An antibody against this ArsR/SmtB family transcription factor from Brucella pseudogrignonensis has to satisfy several kinds of chemistry at once. The site combines a helix bearing histidine and tyrosine rings, strands that offer hydrogen bonds, and acidic loops. Covering the rings calls for close packing, yet every polar group that loses its water needs a new partner.

Target sequence: MILQILRAFCPSNNLNCETDVSLKSLVNDPKSLTEFSDTLQGLANSHRLAIISRLQDREMSVGDLAKDLEISPSSLSRHLAKLKEAGFVTIRSDGKNRIYAANKHAIAYFATRLRVLLNNSTR

Starting antibody Fv: VH: QVQLQQPGAELVKPGASVKMSCKASGYTFAGEIITWVKQRPGQGLEWIGDILMISGVTNYNEKFKSKATLTVDTSSSTAYMQLRSLTSEDSAVYYCARSRLEKGGEIGPLDYWGQGTSVTVSS VL: DIVLTQSPVSLAVSLGQRATISCRASESAFDDDYSYMYWYQQKPGQAPKLLIYRNSNLYSGIPARFSGSGSRTDFTLTIHPVEADDVATYYCQQYEGNRLTFGGGTKLEIK

Modelled complex:
């Protein structure tokens, strides 16, 4: 599955292309695995998972998110900061309001890396 | 070196659709994003949307959401853009360009560009 | 949405002099950590090419006479000394909130 995707990007006659450094680094480098684990901790909370789920559908202000999830704005801001640091949300400003969106590419790439790590079959 | 190959020109009739390719060659990795950019003669650069090559996840400029469809064929390392319901306003050069996901979910610069596909819409 | 306003729209500069191009983001990339500016050069008939990334970093192979500065909403591309090869249109760019925005472009000519 993921290995087939990697092979599709790297024709068999291109030796350098078969070694995706970011995916290979994740498996073989303790520092990269620690960083990946720290990023995963950014999702390890039910409120943060709920925030990501809402933001997949549309971007939202802090006020709209707090209202929709029925949590205090201060608690929400703390969770959003953790998601932002982990790279799972992105922000734009609309006057005095902050508008949050899911960082869709970062989330999809993280999910792919997690799948590779958890379903590591060698050939 | 990464190269992005685009067809040079497409001549199409009003009301038709056109599908153009952006074939990546050389070294690639799973976090690559292909971005599509429109430039009418004598005009500036206008973002259409982007796609994560490994997953097919997209972001669109709302202006182009009903005009363009971005897809990827991971087995051939090729991104596609289809433009539908063509009018003279769609006559332009269309570029594809590459960026990478970076630490913290940041989207990197457009560091490699295709040479562009010139689309001419005329009867 | 972010709007990037470049000024001037065009300028003519004598060889050897300084060209200064401004790019102003519409109000408020409040989160300075996450809204980097990028600069591109496009010569007639060619694809754009990257000059400056993350506000002020010179891309590989780009001459040192190009420099970028600024933060938050106000950014500047400086070319000093201007050479004939610099005749081009220059674009600023940001990526914010899953949106990529280009400035309107600044055309540089030799006076």
């Amino acid at each position: 599955m993921i290995l087939q995707i990697l092979r599709a990007f790297c024709p068999s006659n291109n030796l350098n292309c078969e070694t995706d450094v970011s995916l290979k680094s994740l498996v073989n480098d303790p520092k990269s695995l620690t960083e990946f684990s720290d990023t995963l901790q950014g999702l390890a909370n039910s409120h943060r998972l709920a925030i990501i789920s809402r933001l997949q559908d549309r971007e939202m202000s802090v006020g709209d998110l707090a209202k929709d999830l029925e949590i205090s704005p201060s608690s929400l801001s703390r969770h959003l900061a953790k998601l932002k640091e982990a790279g799972f949300v992105t922000i734009r400003s609309d006057g005095k309001n902050r508008i949050y969106a899911a960082n869709k590419h970062a989330i999809a790439y993280f999910a792919t890396r997690l799948r590779v790590l958890l379903n590591n079959s060698t050939r | 070196q990464v190269q992005l190959q685009q067809p040079g020109a497409e001549l199409v009739k009003p009301g038709a659709s056109v599908k153009m390719s952006c074939k990546a060659s050389g070294y690639t990795f799973a976090g690559e994003i292909i971005t599509w950019v429109k430039q009418r003669p004598g005009q500036g650069l206008e973002w259409i949307g982007d796609i994560l090559m490994i997953s097919g996840v997209t972001n669109y400029n709302e202006k182009f959401k009903s005009k363009a469809t971005l897809t990827v064929d991971t087995s051939s390392s090729t991104a596609y853009m289809q433009l539908r319901s063509l009018t003279s306003e769609d006559s332009a050069v269309y570029y594809c360009a590459r960026s990478r996901l970076e630490k913290g979910g940041e989207i990197g610069p457009l560091d490699y560009w295709g040479q562009g596909t010139s689309v001419t819409v005329s009867s | 949405d972010i709007v990037l306003t470049q000024s001037p729209v065009s300028l003519a500069v004598s060889l050897g002099q300084r060209a200064t191009i401004s790019c102003r983001a519409s109000e408020s990339a409040f989160d300075d950590d996450y809204s980097y500016m990028y600069w591109y050069q496009q010569k007639p008939g060619q694809a754009p090419k990257l000059l400056i990334y993350r506000n002020s970093n010179l891309y590989s192979g780009i001459p040192a006479r190009f420099s970028g500065s600024g933060s938050r909403t106000d950014f500047t591309l400086t070319i000093h000394p201007v050479e004939a090869d610099d005749v081009a249109t220059y674009y600023c760019q940001q990526y914010e909130g899953n949106r990529l925005t280009f400035g309107g472009g600044t055309k540089l000519e030799i006076k």

All structures and binding effects here are computed, with none measured. Residues are numbered sequentially along each chain, without an antibody numbering scheme. Each variant is built on and compared with the current lead, initially the starting antibody.

## Variant 1

Problem: Heavy-chain N59 hydrogen-bonds to target H105, the heavy-chain G105 backbone to target N103, and light-chain N98 to the target A102 backbone. Could heavy-chain N59E and G105V with light-chain N98K weaken the interaction?

Solution: Yes, it likely weakens greatly. The antibody shifts, heavy-chain E59 packs without the old hydrogen bond, and light-chain K98 finds no steady partner. Heavy-chain V105 gains contact with target G87 and A106, apparently too little to repay the lost bonds.

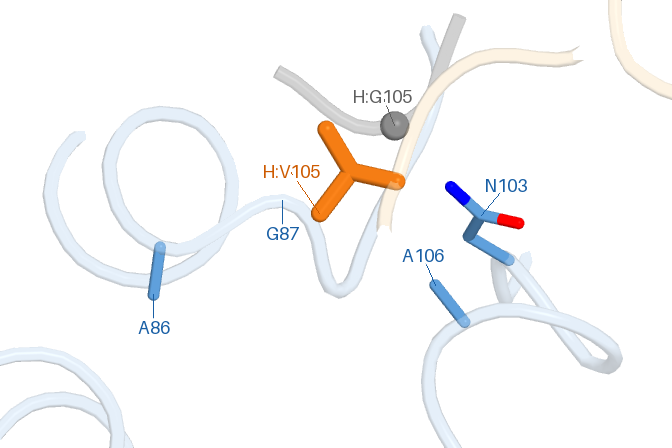
Heavy-chain G105V near target G87, N103 and A106, with the old binder overlaid on the new pose (old side chain gray, new orange, target blue). Only one of the repeated predictions is pictured each time, with dashes for its possible hydrogen bonds; a bond that most other predictions lack is treated as absent in the text.

## Variant 2

Problem: Heavy-chain L52 rests against target H105, A108 and Y109, heavy-chain I54 against target I5 and T112, and light-chain S28 grazes target S93. Are heavy-chain L52W and I54T with light-chain S28G likely to strengthen binding?

Solution: No, they probably weaken it severely. No reliable binding arrangement emerges. Tryptophan may crowd the helix while threonine gives up nonpolar surface, but neither effect is isolated.

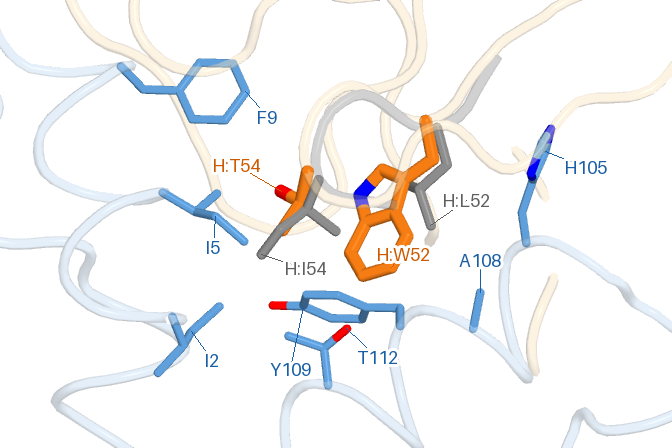
Heavy-chain L52W and I54T, overlaid on the earlier pose near target I5, H105, Y109 and T112.

## Variant 3

Problem: Heavy-chain Y27 hydrogen-bonds to the target V21 backbone. Heavy-chain F29 brushes target D20, S22 and Y109, and heavy-chain G31 skims that same tyrosine. Are heavy-chain Y27F, F29L and G31S together affinity-enhancing, affinity-reducing or neutral?

Solution: Neutral, by prediction, so the current lead stays. Removing the hydroxyl costs its hydrogen bond, but heavy-chain S31 meets target Y109 and light-chain D33 forms a salt bridge with target R98, perhaps balancing the loss.

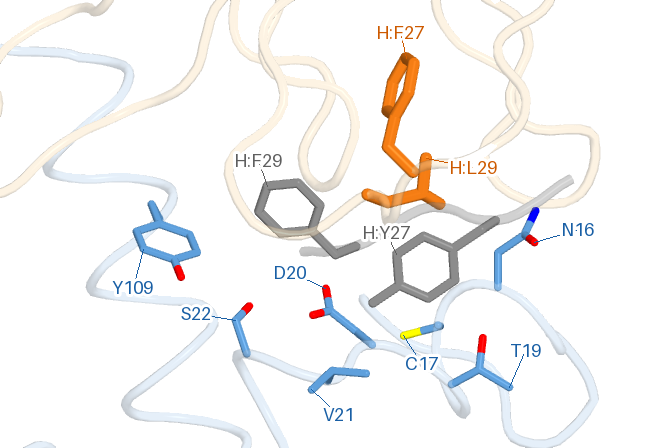
Heavy-chain F29L and Y27F near target D20, V21, S22 and Y109.

## Variant 4

Problem: Heavy-chain I33 lies against target H105, heavy-chain D50 hydrogen-bonds to it, and the heavy-chain G105 backbone bonds to target N103. Would heavy-chain I33F, D50N and G105Q strengthen the grip?

Solution: No, the modelled grip is far weaker. All three positions keep their partners, and heavy-chain Q105 reaches target G87 and A106. However, the antibody moves and loses hydrogen bonds to target K104 and T90, suggesting that the extra bulk displaces it.

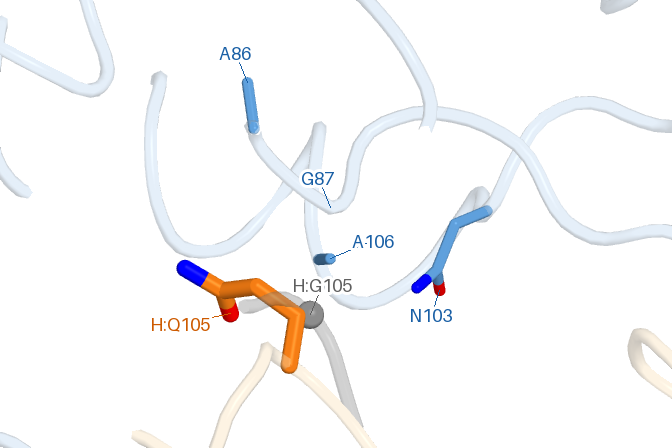
Heavy-chain G105Q beside target A86, G87, N103 and A106.

## Variant 5

Problem: Heavy-chain G31 skims target Y109, heavy-chain N59 hydrogen-bonds to target H105, and light-chain S28 grazes target S93. How would you describe the impact of heavy-chain G31E and N59A with light-chain S28L?

Solution: Negative, most likely. Heavy-chain E31 bonds to target S22 and meets Y109, while the light-chain L28 backbone bonds to target S93. Alanine cannot keep the histidine hydrogen bond, and a bond to target T90 also disappears. These losses may outweigh the gains.

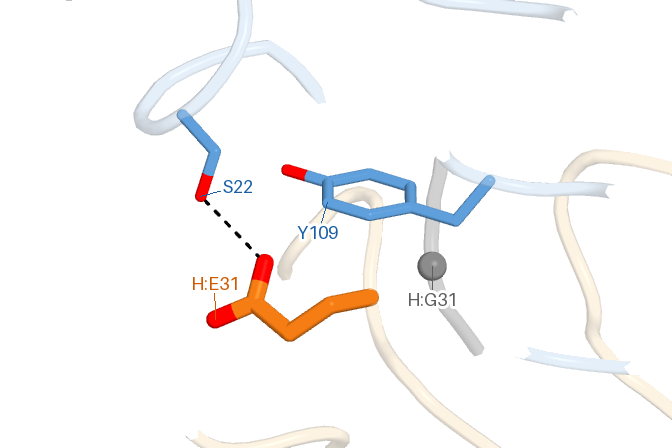
Heavy-chain G31E with target S22 and Y109.

## Variant 6

Problem: Heavy-chain A30 touches target Y109 and bonds through its backbone to target D20. Heavy-chain L52 covers target H105, A108 and Y109, and light-chain E27 brushes target S93. Could heavy-chain A30W and L52V with light-chain E27Q weaken the interaction?

Solution: Yes, likely by a lot. The antibody's placement becomes too uncertain to read contacts. Plausibly, tryptophan needs too much room or the shorter valine leaves the helix poorly covered.

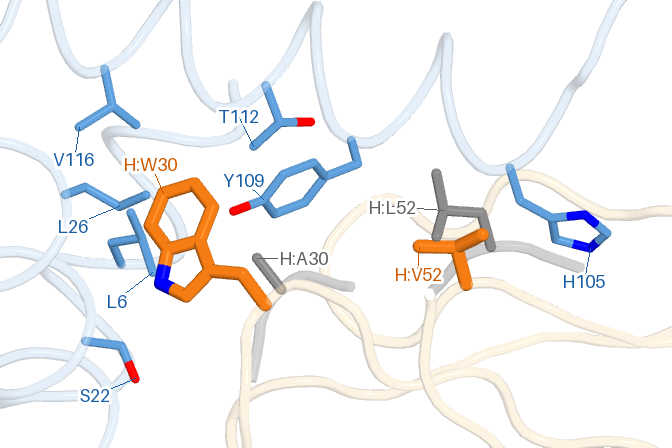
Heavy-chain A30W and L52V near target S22, H105, Y109 and T112.

## Variant 7

Problem: Heavy-chain A30 contacts target D20 and Y109, heavy-chain L52 sits on the target helix, and light-chain Y95 grazes target H105. Are heavy-chain A30L and L52D with light-chain Y95S likely to strengthen binding?

Solution: No, they probably weaken it. Heavy-chain L30 nestles among target F9, Y109, T112 and R113, but heavy-chain D52 scarcely reaches target H105, and light-chain S95 has no steady contact. The antibody shifts and sheds hydrogen bonds. Charged aspartate seems a poor substitute for leucine's nonpolar packing.

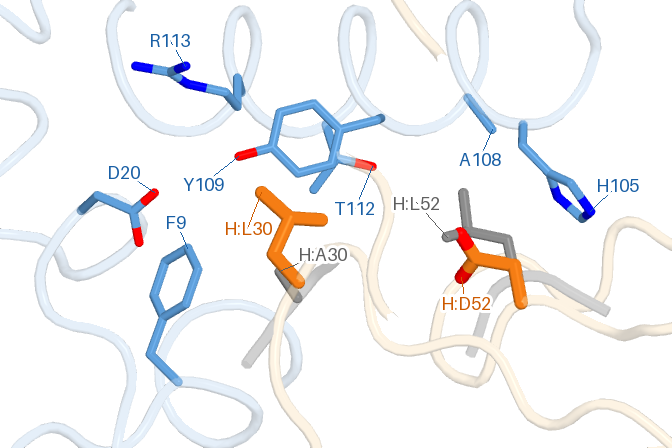
Heavy-chain A30L and L52D near target F9, H105, Y109 and R113.

## Variant 8

Problem: Heavy-chain I33 touches target H105, heavy-chain G105 bonds to target N103, and light-chain Y34 has no lasting contact. How would you classify heavy-chain I33L and G105Q with light-chain Y34K: affinity-enhancing, affinity-reducing or neutral?

Solution: Affinity-reducing, as computed. Heavy-chain L33 keeps the histidine contact, and heavy-chain Q105 adds a bond to the target A86 backbone. Yet the antibody shifts, losing light-chain bonds to target T90 and S93. Such a shift accompanies each replacement of this glycine, suggesting limited room.

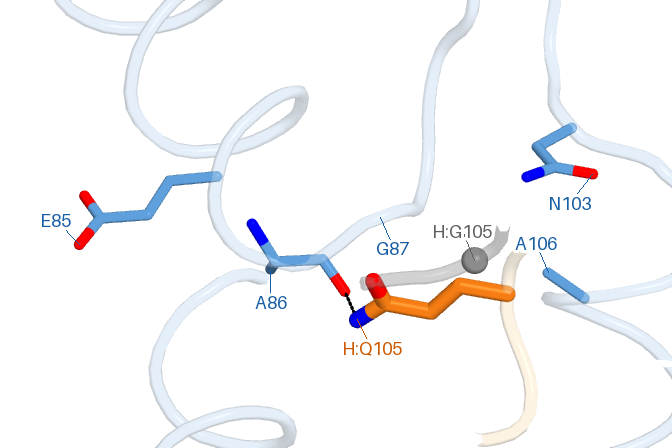
Heavy-chain G105Q near target E85, A86, G87 and N103.

## Variant 9

Problem: Heavy-chain G31 skims target Y109, and heavy-chain D50 bonds to target H105. Light-chain E96 lies along target I91 and R92 and bonds to the S93 backbone. Would heavy-chain G31M and D50Y with light-chain E96Q tighten the grip?

Solution: No, the predicted grip weakens sharply, with no dependable arrangement. A large tyrosine replacing the histidine's compact partner is one possible cause, though the other changes may contribute.

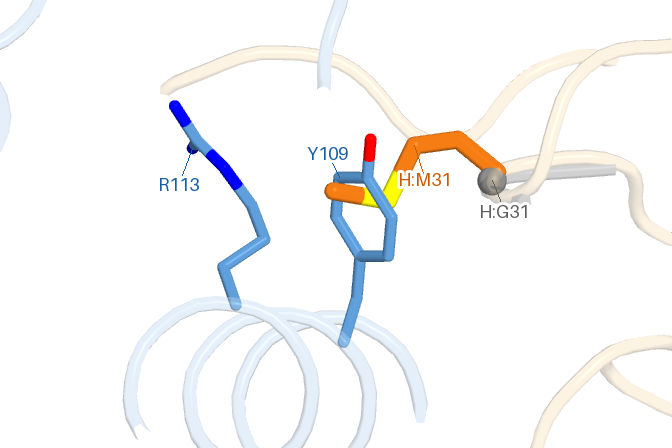
Heavy-chain G31M, overlaid on the earlier pose near target Y109 and R113.

## Variant 10

Problem: Heavy-chain I54 touches target I5 and T112, light-chain Y95 grazes target H105, and light-chain E96 engages target I91 through S93. What impact would heavy-chain I54V with light-chain Y95R and E96H have on binding?

Solution: Negligible, most likely, and the changes are not kept. Heavy-chain V54 preserves nonpolar packing, now against target F9 and T112. The light chain loses hydrogen bonds to target S93 and T90, and the contacts do not explain why that costs so little.

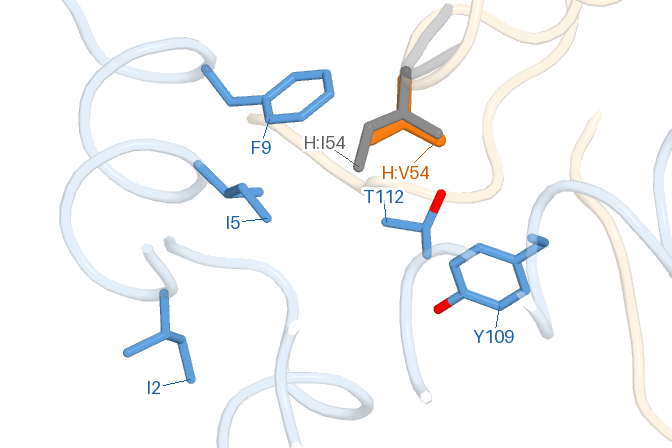
Heavy-chain I54V near target I5, F9 and T112.

## Variant 11

Problem: Heavy-chain Y27 bonds to the target V21 backbone, heavy-chain G31 skims target Y109, and light-chain F30 leans on target R98. Could heavy-chain Y27R and G31N with light-chain F30P weaken the interaction?

Solution: Unlikely; they should strengthen it, and this variant becomes the current lead. Heavy-chain R27 forms a salt bridge with target E18 and a backbone hydrogen bond with target N16. Heavy-chain N31 settles against target Y109, and light-chain P30 against target I91. Positive charge plausibly suits this acidic loop, although any of the three changes could contribute.

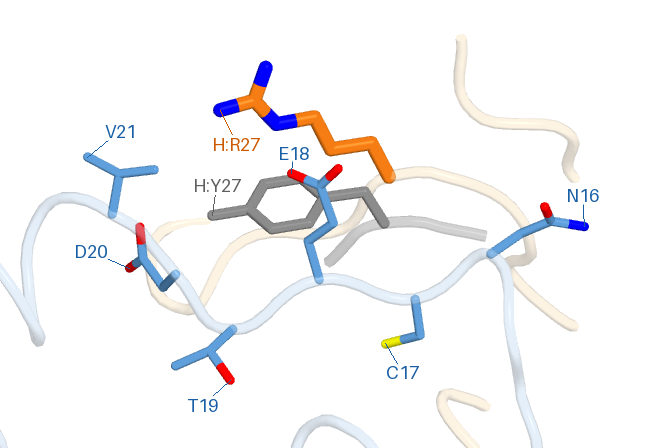
Heavy-chain Y27R beside target N16, E18, D20 and V21.

## Variant 12

Problem: Heavy-chain I33 touches target H105, and heavy-chain S55 grazes target A108. Light-chain R99 pairs with target E59 while lying against the like-charged target R92. Are heavy-chain I33Y and S55L with light-chain R99K likely to strengthen binding?

Solution: No, they probably weaken it greatly. Heavy-chain Y33 bonds to the histidine and heavy-chain L55 reaches target A111, but the antibody shifts and the salt bridges to target E59 and E18 vanish. Light-chain K99 keeps the charge without a steady contact. Added bulk, or the loss of arginine's reach, may be responsible.

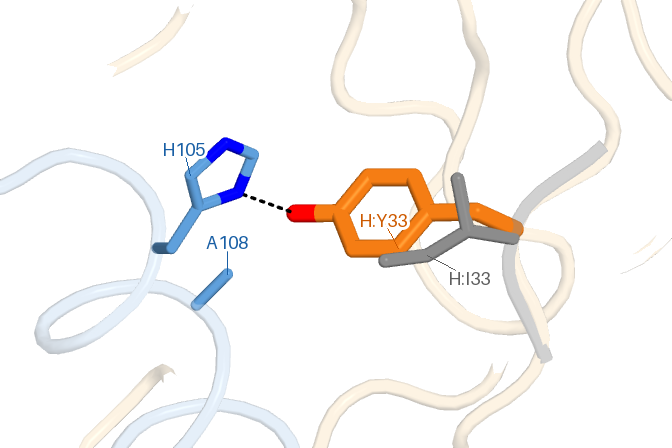
Heavy-chain I33Y near target H105 and A108, with the old binder overlaid on the new pose.

## Variant 13

Problem: Heavy-chain F29 now rests on target D20. Heavy-chain S55 grazes target A108, and light-chain G97 brushes target T90 and I91. Are heavy-chain F29L and S55D with light-chain G97S affinity-enhancing, affinity-reducing or neutral?

Solution: Affinity-reducing, by prediction. Light-chain S97 bonds to target T90, but both new heavy-chain residues make only glancing contact, and heavy-chain L101 loses its packing against target H105. Since F29L also appears in a neutral variant, an unpaired aspartate beside the helix is a reasonable suspect.

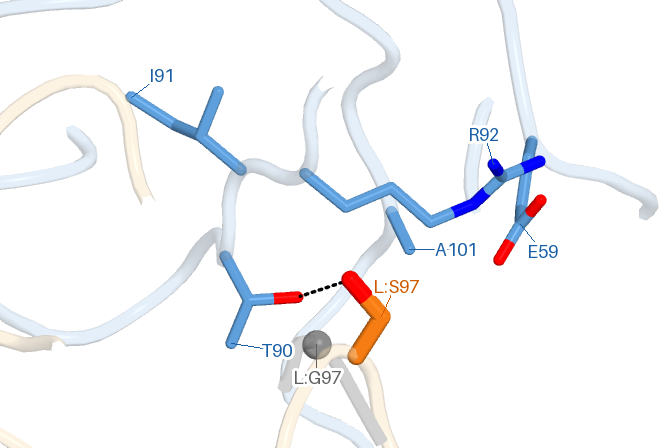
Light-chain G97S near target T90, I91 and R92.

## Variant 14

Problem: Heavy-chain S55 grazes target A108, heavy-chain V57 lies against target K104 and A108, and light-chain A29 has no lasting contact. Would heavy-chain S55A and V57S with light-chain A29P strengthen the grip?

Solution: Yes, predicted binding strengthens, making this the current lead. Heavy-chain A55 fits against target A108, while heavy-chain S57 bonds to target H105 through both backbone and side chain. Small residues may let the loop sit closer. Light-chain P29 still lacks steady contact but could stiffen its loop, and light-chain G97 and N98 gain bonds to target I91 and T90, respectively.

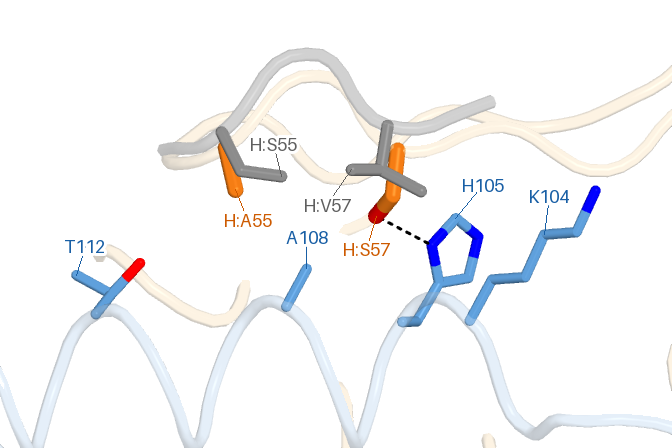
Heavy-chain V57S and S55A beside target K104, H105 and A108.

## Variant 15

Problem: Heavy-chain A55 sits on target A108, heavy-chain G104 skims target G87, and light-chain P30 now only brushes target I91, S93 and R98. How would you describe the impact of heavy-chain A55W and G104E with light-chain P30I?

Solution: Strongly negative, most likely. Heavy-chain W55 spreads over target A108, A111 and T112, and light-chain I30 packs more fully. However, salt bridges to target E35 and K84 disappear, as does heavy-chain S57's packing on the histidine. Tryptophan may crowd its loop, while heavy-chain E104, near target E85, may upset the charge balance.

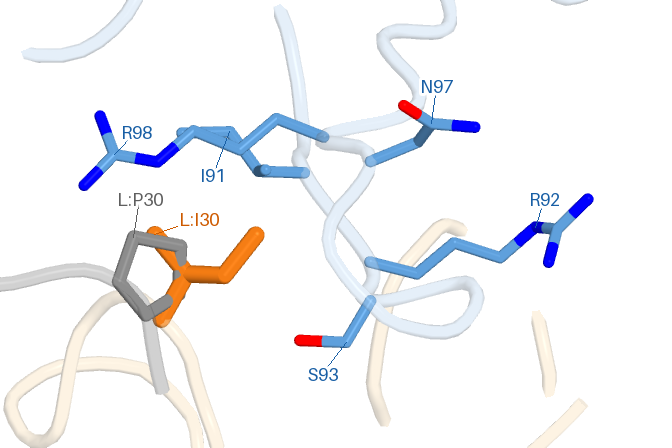
Light-chain P30I near target I91, S93 and R98.

## Variant 16

Problem: Heavy-chain R27 pairs with target E18, heavy-chain A55 touches target A108, and light-chain R99 pairs with target E59. Could heavy-chain R27Y and A55S with light-chain R99H weaken the interaction?

Solution: Yes, they likely do. Heavy-chain Y27 turns to target P11, while heavy-chain S55 and light-chain H99 only graze the former partners. Losing both salt bridges is a plausible explanation.

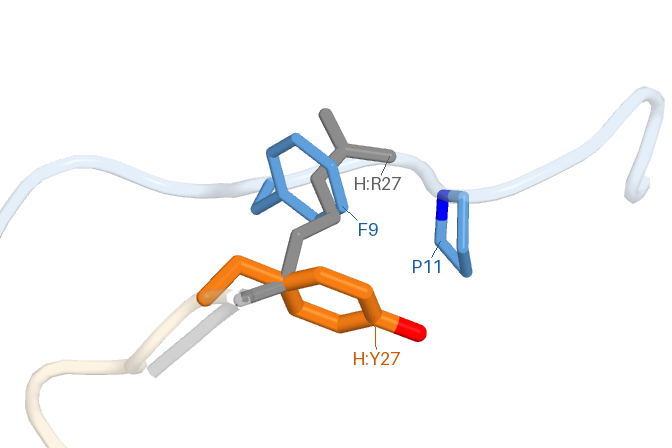
Heavy-chain R27Y near target F9 and P11, with the old binder overlaid on the new pose.

## The resulting design

Variant 14 is the best overall, predicted to bind far better than the start. It carries heavy-chain Y27R, G31N, S55A and V57S, plus light-chain A29P and F30P.

Final sequence: VH: QVQLQQPGAELVKPGASVKMSCKASGRTFANEIITWVKQRPGQGLEWIGDILMIAGSTNYNEKFKSKATLTVDTSSSTAYMQLRSLTSEDSAVYYCARSRLEKGGEIGPLDYWGQGTSVTVSS VL: DIVLTQSPVSLAVSLGQRATISCRASESPPDDDYSYMYWYQQKPGQAPKLLIYRNSNLYSGIPARFSGSGSRTDFTLTIHPVEADDVATYYCQQYEGNRLTFGGGTKLEIK

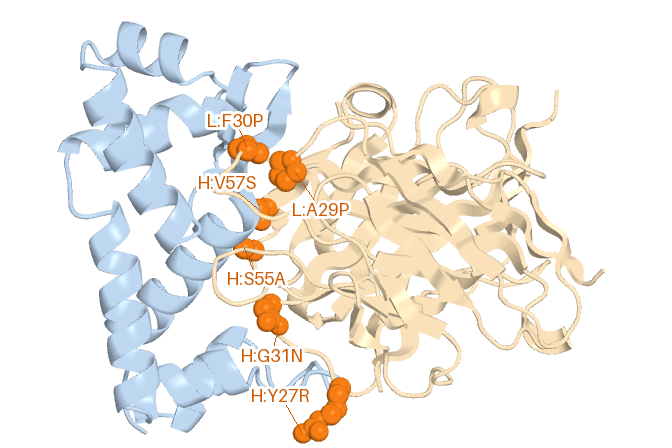
The final complex, with the target pale blue, the binder pale orange and side chains changed from the start as orange spheres.

The predictions favor a snug, partly polar enclosure for target H105. Heavy-chain D50, S57 and N59 supply hydrogen bonds, while the aliphatic heavy-chain I33, L52 and L101 supply packing. Nearby, they favor a small alanine at heavy-chain 55 and accept isoleucine or valine at heavy-chain 54.

Farther out, they favor matched charges: heavy-chain R27 and K103 face target E18 and E35, and light-chain R99, D32 and D33 face target E59, R98 and K84. Light-chain G97 and N98 hold the target strand at I91 and T90 through hydrogen bonds.

Because the changes come in groups, these preferences remain inferences. Still, the predictions argue against replacing heavy-chain L52 or G105, putting aromatic rings at heavy-chain 33 or 50, adding bulk or negative charge at heavy-chain 55, and trading the arginine salt bridges for extra packing.